Engineer: The target is a DUF4364 domain-containing protein from a Clostridiales bacterium: MAGIMRGEEIKVFILYLLHQLKIPLSGEILSEIILWDGSVNYFDFSEAFDSLTQSKALTSMEQEGKVLYVVSPEGEQILACMENALSEGLKEKVLRSATRLLAYRNHGRSARSTLMETNDGYELNCLIQDNEKVFLNVTLYPESRHEAESFKVRFDNNPEDLLRGVLAILSGQAKFLY

The starting design is a 73-residue minibinder: LIDLLLSPNTTINVTIYLKRLPGTNDRLVIINITVTDDDDDDDDKEVNMEVIIYITPGPDGDKITMDIVEYEV

Structure prediction before any mutation:
Amino acid sequence: MAGIMRGEEIKVFILYLLHQLKIPLSGEILSEIILWDGSVNYFDFSEAFDSLTQSKALTSMEQEGKVLYVVSPEGEQILACMENALSEGLKEKVLRSATRLLAYRNHGRSARSTLMETNDGYELNCLIQDNEKVFLNVTLYPESRHEAESFKVRFDNNPEDLLRGVLAILSGQAKFLY
Amino acid sequence: LIDLLLSPNTTINVTIYLKRLPGTNDRLVIINITVTDDDDDDDDKEVNMEVIIYITPGPDGDKITMDIVEYEV
């Protein structure tokens, strides 16, 4: 089901997202996160974002040649006034957006999988690491070697899909399958 | 949960069991997820989740029902 957000709701959503994430984001990443599920069209997002920058509810900064945005003190005041008006649906969208951000940031991580035959069948272990730090560790117990090899190929070719699916479950986004 | 997912020291451990229900083509997927922060405050931040996915094959595709139980330690 696609929800249609009005311009004022989009502004509050942008402020809430940045406030909850507590990290600066580029306009491109913000656009991708907010447009992900089709509830906000690009034009409405662009108008809301421009409005926030013009009213100084967002401030920009440069980091490594990229323009990033954070919530300004004025933006924090706006959000504080609107805090009790935030619906549970908006909060859920923020969690989905944070889940998308984590998946997006995983592009620089390494992934590998190990298939082992055990006495009880097959074990497929899928790892996503940043240097030596394990971020995602999935252990899957397929019923056949063919199934195990199929899952391994799928993970090795698109490891971010498994991460995205796990994050969707954790964020409640998997509810859209009913 | 958002603060835990955004931590650079967060580890997500997942175990997935796949079972075919006897006498049917229905499948059951049991997913256990544990999210921990391995930093100095890891004793206070752990989320556990169990997901049970029930899949019924059909002519128009698979019908999926999902039950999610979340709890903290």

How does it sit?

Analyst: Its first strand pairs with the target strand running from Phe135 to Tyr141, through backbone hydrogen bonds from binder Ile12, Val14 and Ile16. The binder's helix lays Leu6 against target Leu21 and Leu102, while its Ile33 and Met49 cover target Ile169 and Leu170. Every structure and outcome here is computed, with no experimental confirmation.

Engineer: Hypothetically, would Leu5→Gln/Ile12→Val/Leu18→Met make this binder worse or better at binding?

Analyst: Worse, by prediction, so the parent, our best design so far, stays. Gln5 gives up light contact with a cluster of target leucines, which probably suits a polar amide poorly. Val12 keeps the strand pairing but no longer packs against target Phe135 and Leu170. Met18 adds target Leu140, and the pose shifts.

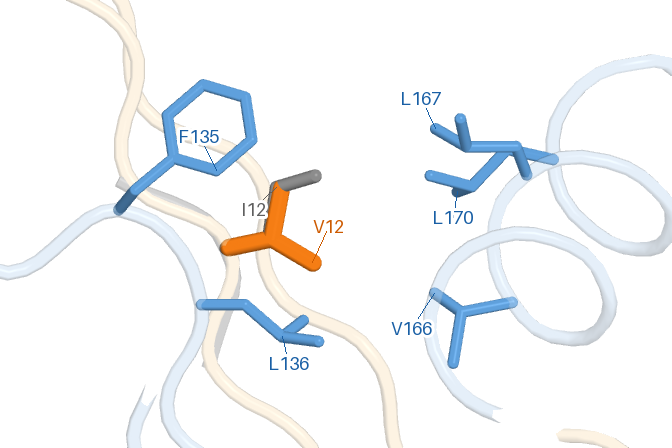
Ile12→Val near target Phe135, Leu136 and Leu170, with the old side chain gray, the new one orange and target residues blue. Each close-up shows one of several predicted models, with close polar atoms joined by dashes; a bond that most other predictions lack is treated as absent in the text.

Engineer: Does Ile12→Tyr/Ile16→Leu/Arg20→Lys/Ile31→Val make it stickier?

Analyst: No, it is predicted to be less sticky. Tyr12 adds target Leu167, but Leu16 loses target Val138, and Val31 loses a faint touch on target Ile169. Lys20 keeps the backbone bond to target Glu143. Isoleucine may suit position 16 better, as beta-branched residues favor strands.

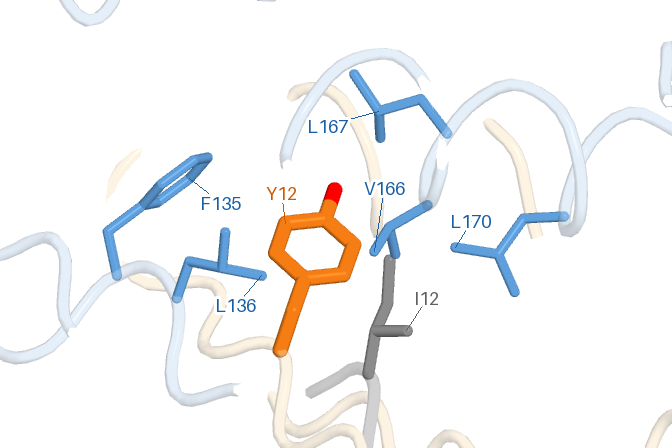
Ile12→Tyr among target Phe135, Leu136, Leu167 and Leu170.

Engineer: What happens to affinity with Ile12→Val/Ile33→Trp/Ile64→His/Asp67→Ser?

Analyst: Predicted affinity falls sharply, and no reliable pose emerges. In the parent, Ile33 lies against target Ile169 and Leu170, where tryptophan may be too bulky, but the mutations can't be separated.

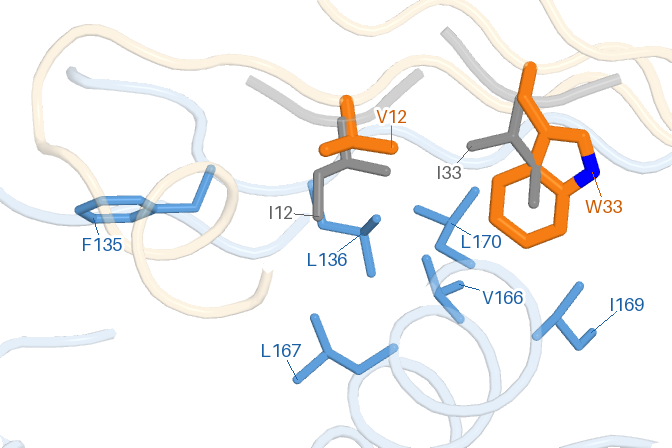
Ile12→Val/Ile33→Trp with target Leu136, Ile169 and Leu170.

Engineer: Would Leu5→Val/Thr11→Glu/Tyr17→Asp/Ile64→Ser make binding worse or better?

Analyst: Neither, by prediction, so the parent stays. Val5 settles against target Leu102. Glu11 trades a hydrogen bond to the backbone of target Val134 for packing, Asp17 only grazes target Tyr141, and Ser64 loses already faint contacts. These positions seem fairly tolerant, though gains around the binder's helix may offset losses.

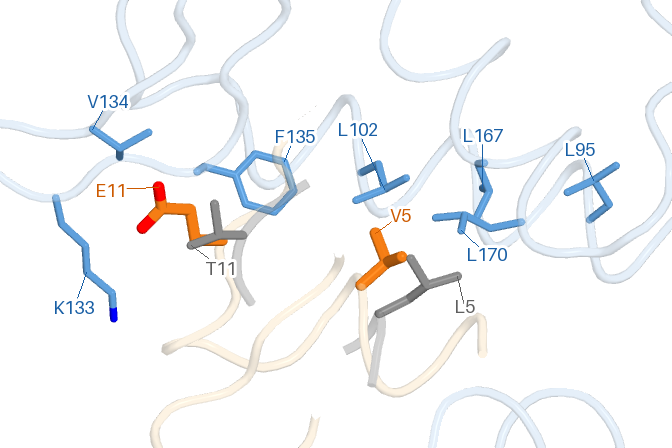
Leu5→Val/Thr11→Glu near target Leu102 and Val134.

Engineer: Is it stickier with Ile12→Gln/Val14→Ala/Tyr17→Glu?

Analyst: No, far less sticky in the prediction, with no dependable pose. The parent's Ile12 sits among target Phe135, Leu136 and Leu170, and burying glutamine there plausibly leaves its amide without hydrogen-bond partners. The other mutations could contribute.

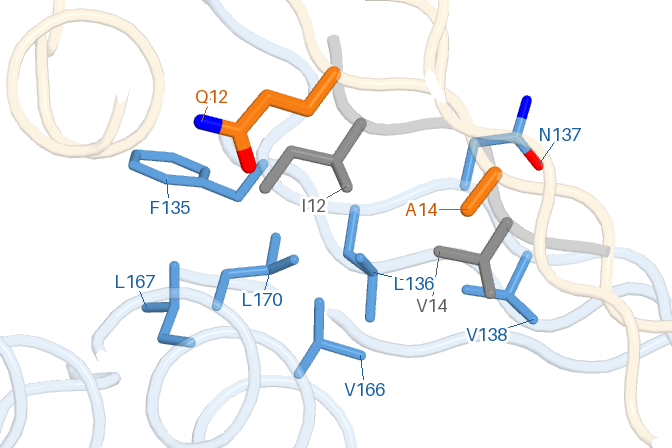
Ile12→Gln/Val14→Ala beside target Phe135, Leu136, Val138 and Leu170.

Engineer: How does affinity respond to Ile12→Val/Ile16→Glu/Met66→Phe?

Analyst: Computed affinity drops steeply, and the binder can't be placed with confidence. I suspect Glu16, which puts a charge where isoleucine packs against target Val138 and Leu140. Stripping water from a carboxylate is costly.

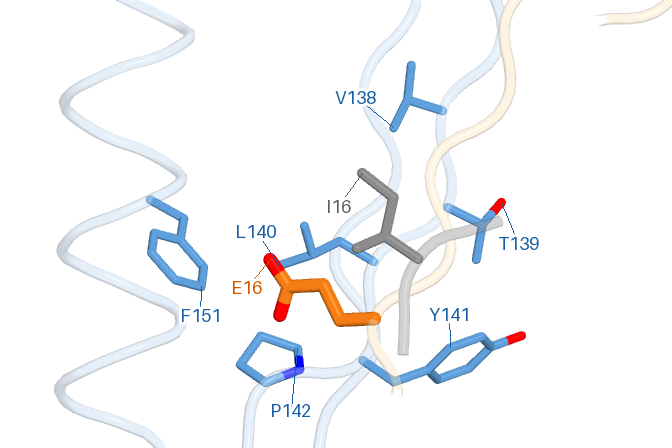
Ile16→Glu, laid onto the parent's pose, near target Val138 and Leu140.

Engineer: Would Leu6→Phe/Ile12→Val/Val14→Ala/Leu18→Phe make binding worse or better?

Analyst: Better, by prediction, and this becomes the parent. Phe6 keeps target Leu21 and Leu102 and adds Ile23, Ala98, Leu101 and Arg105, including a backbone hydrogen bond to that arginine. Phe18 extends from target Phe151 to the stretch from Leu140 to Glu143. The smaller Val12 and Ala14 preserve the strand pairing, with Val12 taking over contact with target Val166. The rings probably fill space the leucines leave open, though no mutation is tested alone.

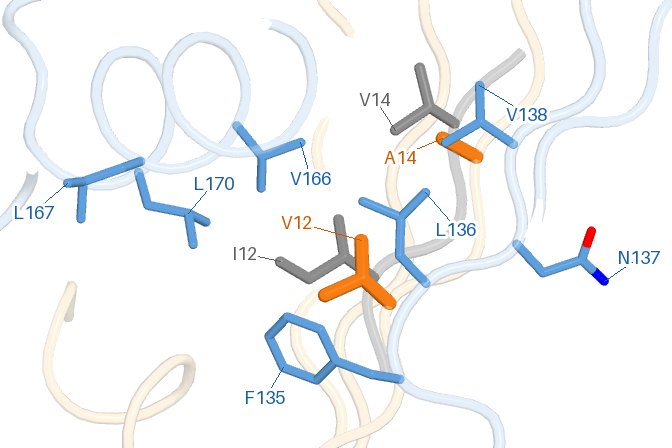
Ile12→Val/Val14→Ala with target Leu136, Val138 and Val166.

Engineer: Does Leu1→Val/Asn13→Ser/Ile16→Asn/Arg27→Tyr make the new parent stickier?

Analyst: No, it is predicted to be much less sticky and has no trustworthy pose. Asn16 brings a polar group to target Val138 and Leu140, echoing the glutamate. Tyr27 also can't form the salt bridges that Arg27 makes with target Glu143 and Glu147. Either could matter.

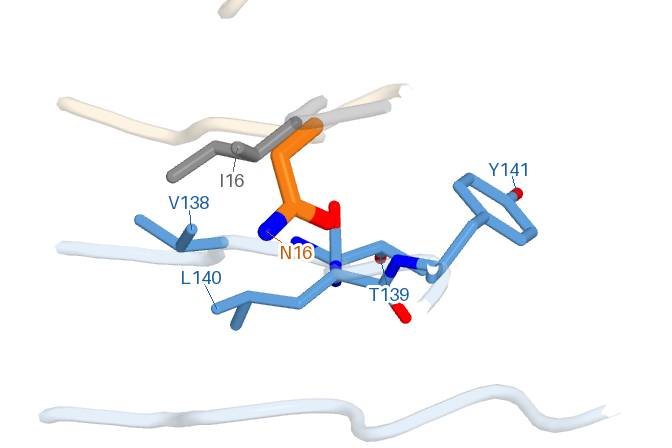
Ile16→Asn, overlaid on the parent's pose, beside target Val138 and Leu140.

Engineer: What happens to affinity with Phe6→Tyr/Phe18→Arg/Val35→Phe/Ile64→Tyr?

Analyst: Predicted affinity falls a long way. Tyr6 retains only target Leu21 and Leu102, perhaps because its hydroxyl fits that pocket poorly. Arg18 gains a salt bridge to target Glu147, which binder Arg27 loses, and abandons target Leu140 and Phe151. Phe35 and Tyr64 find no new partners despite their size.

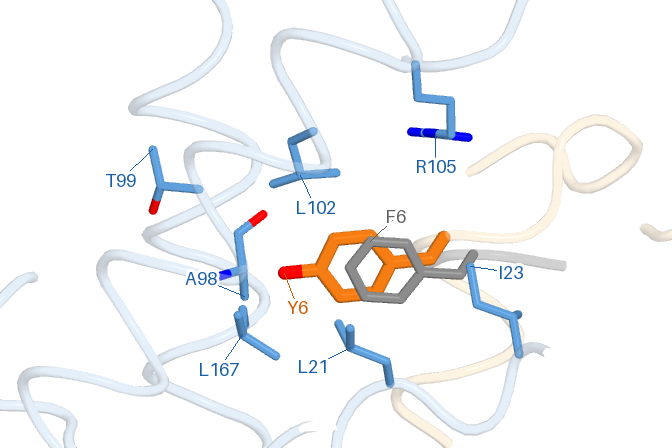
Phe6→Tyr near target Leu21, Ile23, Leu102 and Arg105.

Engineer: Hypothetically, is binding worse or better with Thr10→Ala/Ile53→Phe/Tyr54→His?

Analyst: Worse, the prediction says. Ala10 merely brushes target Phe135, where threonine packs. Phe53 reaches target Ile169, and position 54 stays off the interface. Binder Ile2 also loses target Gln20, Leu167 and Leu170, so the cost may lie partly in how the helix sits.

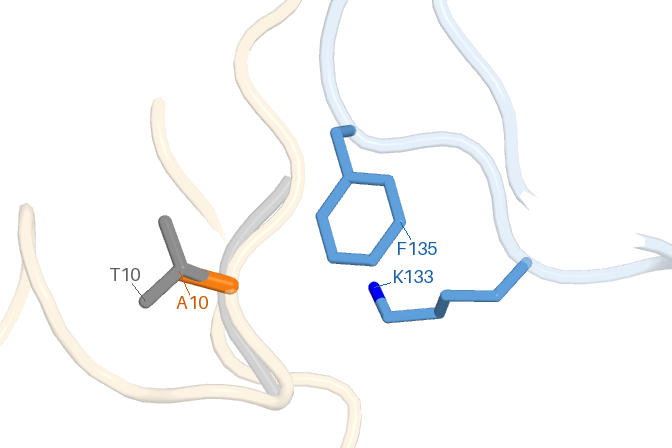
Thr10→Ala next to target Lys133 and Phe135.

Engineer: Does Leu1→Tyr/Thr11→Met/Met49→Leu make it stickier?

Analyst: No, it is modelled as far less sticky. Tyr1 still meets target Leu170, Met11 loses the hydrogen bond to target Val134, and Leu49 loses target Ile169. Glu11 loses that same bond in an earlier step with no net cost, so the contacts don't readily explain a drop this large.

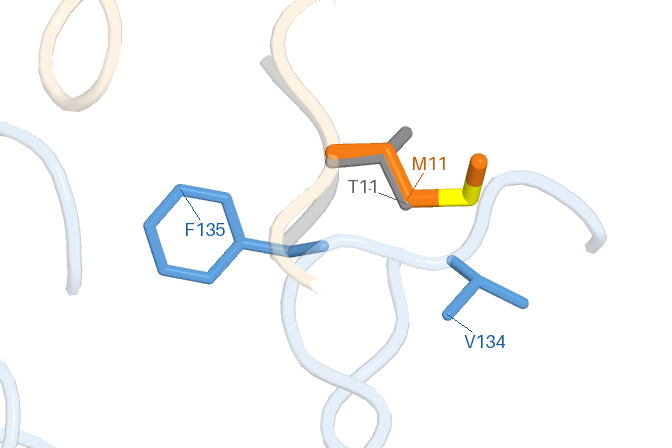
Thr11→Met beside target Val134 and Phe135.

Engineer: Where does affinity go with Phe6→Leu/Ile16→Phe/Arg27→Glu?

Analyst: Down, by prediction. Leu6 retreats to target Leu21 and Leu102, while Phe16 keeps isoleucine's partners. Glu27 forfeits the salt bridges with target Glu143 and Glu147, and its negative charge is presumably repelled there.

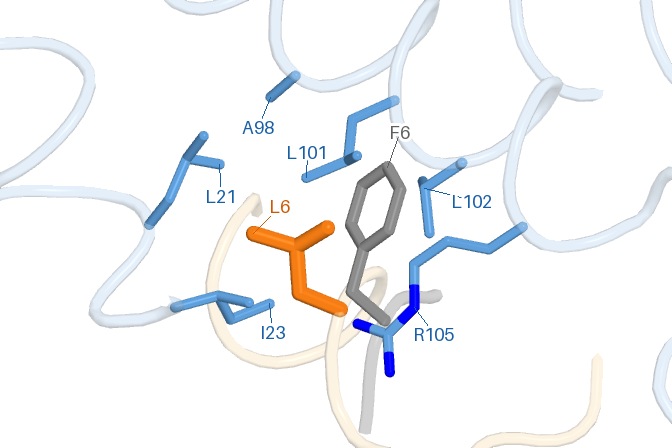
Phe6→Leu among target Leu21, Ile23, Ala98, Leu101, Leu102 and Arg105.

Engineer: Would Tyr17→Leu/Phe18→Trp/Ile33→Phe leave binding worse or better?

Analyst: It is expected to be worse. Leu17 still rests on target Tyr141, and Phe33 adds target Val166 and Leu170. But Trp18 only skims target Glu143 and Glu147, leaving Leu140 and Phe151. Its larger ring probably doesn't fit phenylalanine's space.

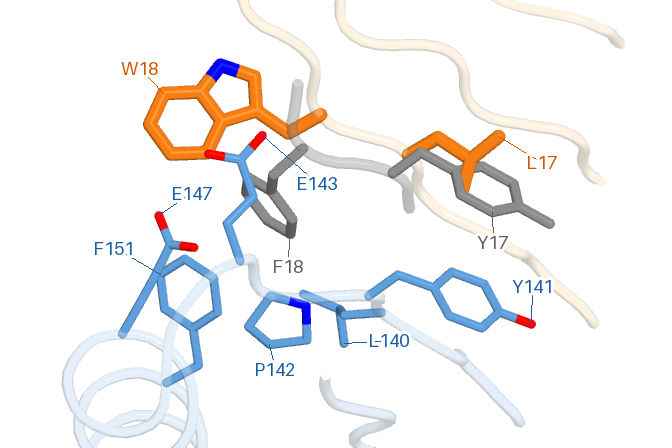
Phe18→Trp/Tyr17→Leu near target Leu140, Tyr141, Glu143 and Phe151.

Engineer: Is it stickier with Leu1→Tyr/Asn9→Phe/Thr11→Tyr/Phe18→Leu?

Analyst: No, predicted stickiness falls greatly, and no credible pose remains. The side chains that hydrogen-bond to target Lys133 and Val134 are both replaced by bulky rings, and Phe18's ring is gone. The starting design docks with Leu18, so that mutation alone seems an unlikely explanation.

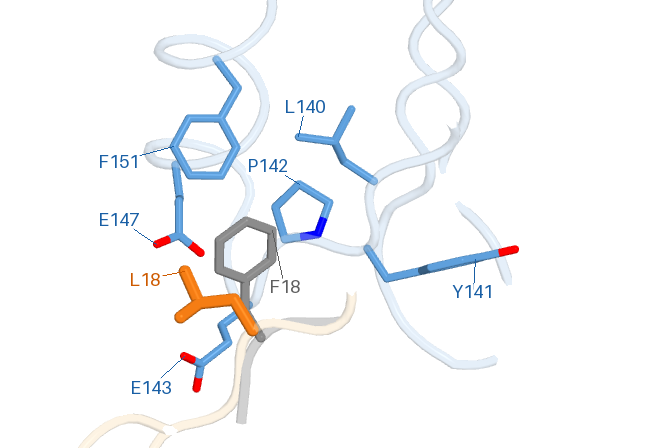
Phe18→Leu, placed on the parent's pose, near target Leu140 and Phe151.

Engineer: What does Asp3→Glu/Ala14→Met/Ile33→His do to affinity?

Analyst: Computed affinity falls heavily. Glu3 keeps target Lys22 but loses Leu21. Met14 adds target Val166, while the more polar His33 trades target Ile169 for Leu170. Binder Ile2 and Leu5 lose contacts too, so the long methionine may be crowding the interface.

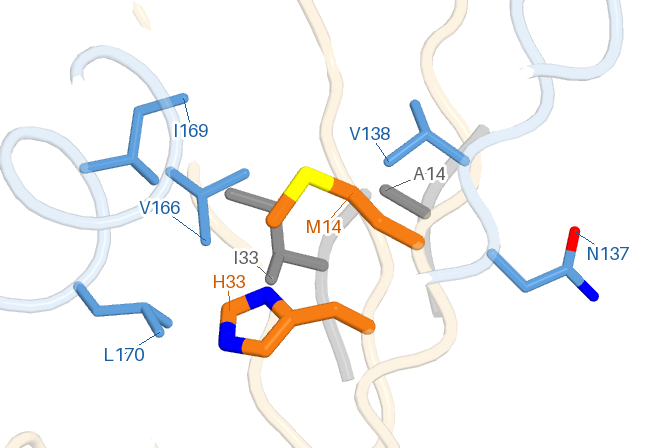
Ala14→Met/Ile33→His with target Val138, Val166, Ile169 and Leu170.

Engineer: Hypothetically, would Phe6→Met/Thr11→Val/Phe18→Val make binding worse or better?

Analyst: Worse, as predicted. Met6, like leucine and tyrosine, holds only target Leu21 and Leu102. Val11 has no hydroxyl to bond with target Val134, and Val18 reaches only target Glu143. Being hydrophobic is apparently not enough at 6 and 18, where shape seems to count too.

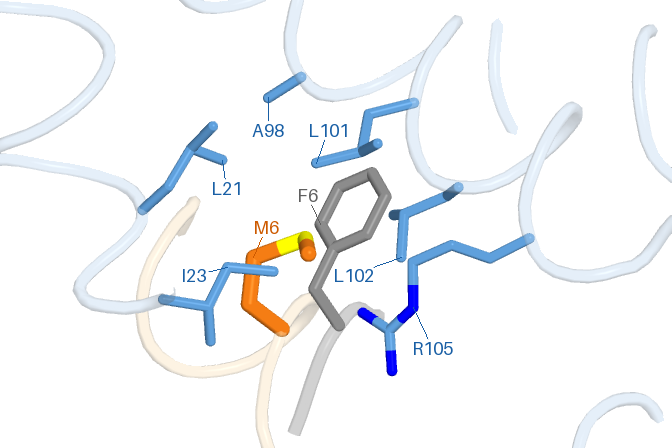
Phe6→Met near target Leu21, Ile23, Leu102 and Arg105.

Engineer: Does Asp3→His/Arg20→Ser/Asn32→Asp make it stickier?

Analyst: Yes, it is predicted to be stickier, and all three carry forward. His3 keeps aspartate's partners, target Leu21 and Lys22, and Asp32 stays off the interface. Where the parent's Arg20 hardly reaches target Glu143, Ser20 hydrogen-bonds to it through both backbone and side chain. That plausibly explains the gain, but isn't isolated.

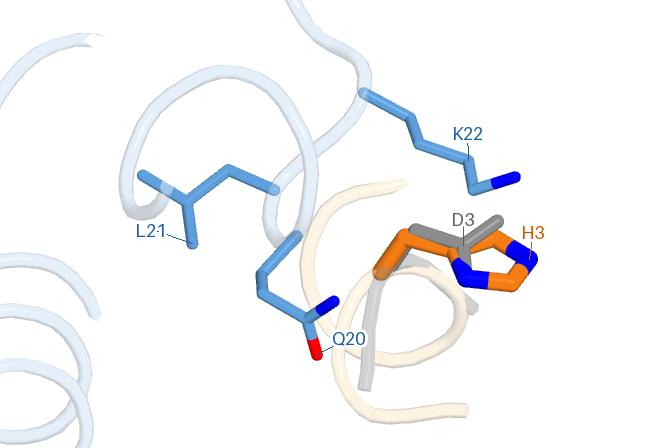
Asp3→His beside target Gln20, Leu21 and Lys22.

Engineer: Which design is best overall?

Analyst: The one from that step, which carries Asp3→His/Leu6→Phe/Ile12→Val/Val14→Ala/Leu18→Phe/Arg20→Ser/Asn32→Asp. It is predicted to bind far better than the start, with a confidently modelled interface.

Its sequence is: LIHLLFSPNTTVNATIYFKSLPGTNDRLVIIDITVTDDDDDDDDKEVNMEVIIYITPGPDGDKITMDIVEYEV

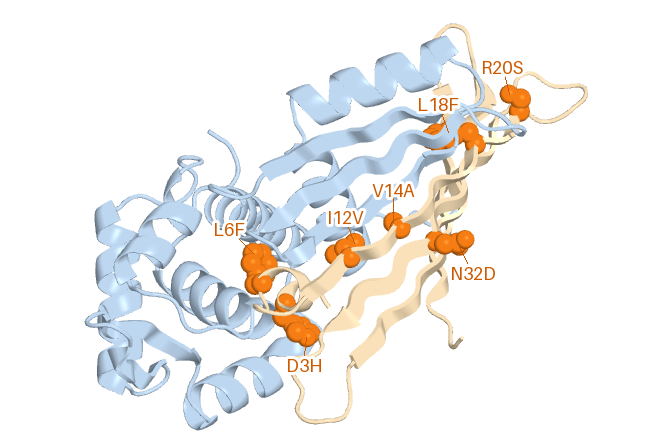
The whole final complex, with the target pale blue, the binder pale orange and side chains that differ from the start as orange spheres.

Engineer: So what does this target want from a binder?

Analyst: The predictions favor a strand paired with target Phe135 through Tyr141, carrying nonpolar side chains: valine at binder position 12, alanine at 14 and isoleucine at 16. They favor phenylalanine on either side, at 6 in the pocket around target Leu21 and Leu102, and at 18 against target Leu140 and Phe151. Binder Ile2, Leu5, Ile33 and Met49 add hydrophobic cover over the target helix from Val166 to Leu170. At the acidic edge, the favored design has Ser20 bonding to target Glu143, and Arg27 pairing with target Glu143 and Glu147.

They argue against polar or charged residues at 12 and 16, replacing either phenylalanine, losing the positive charge at 27, and extra bulk at 14 or 33. Since every step combines mutations, each of these preferences is an inference.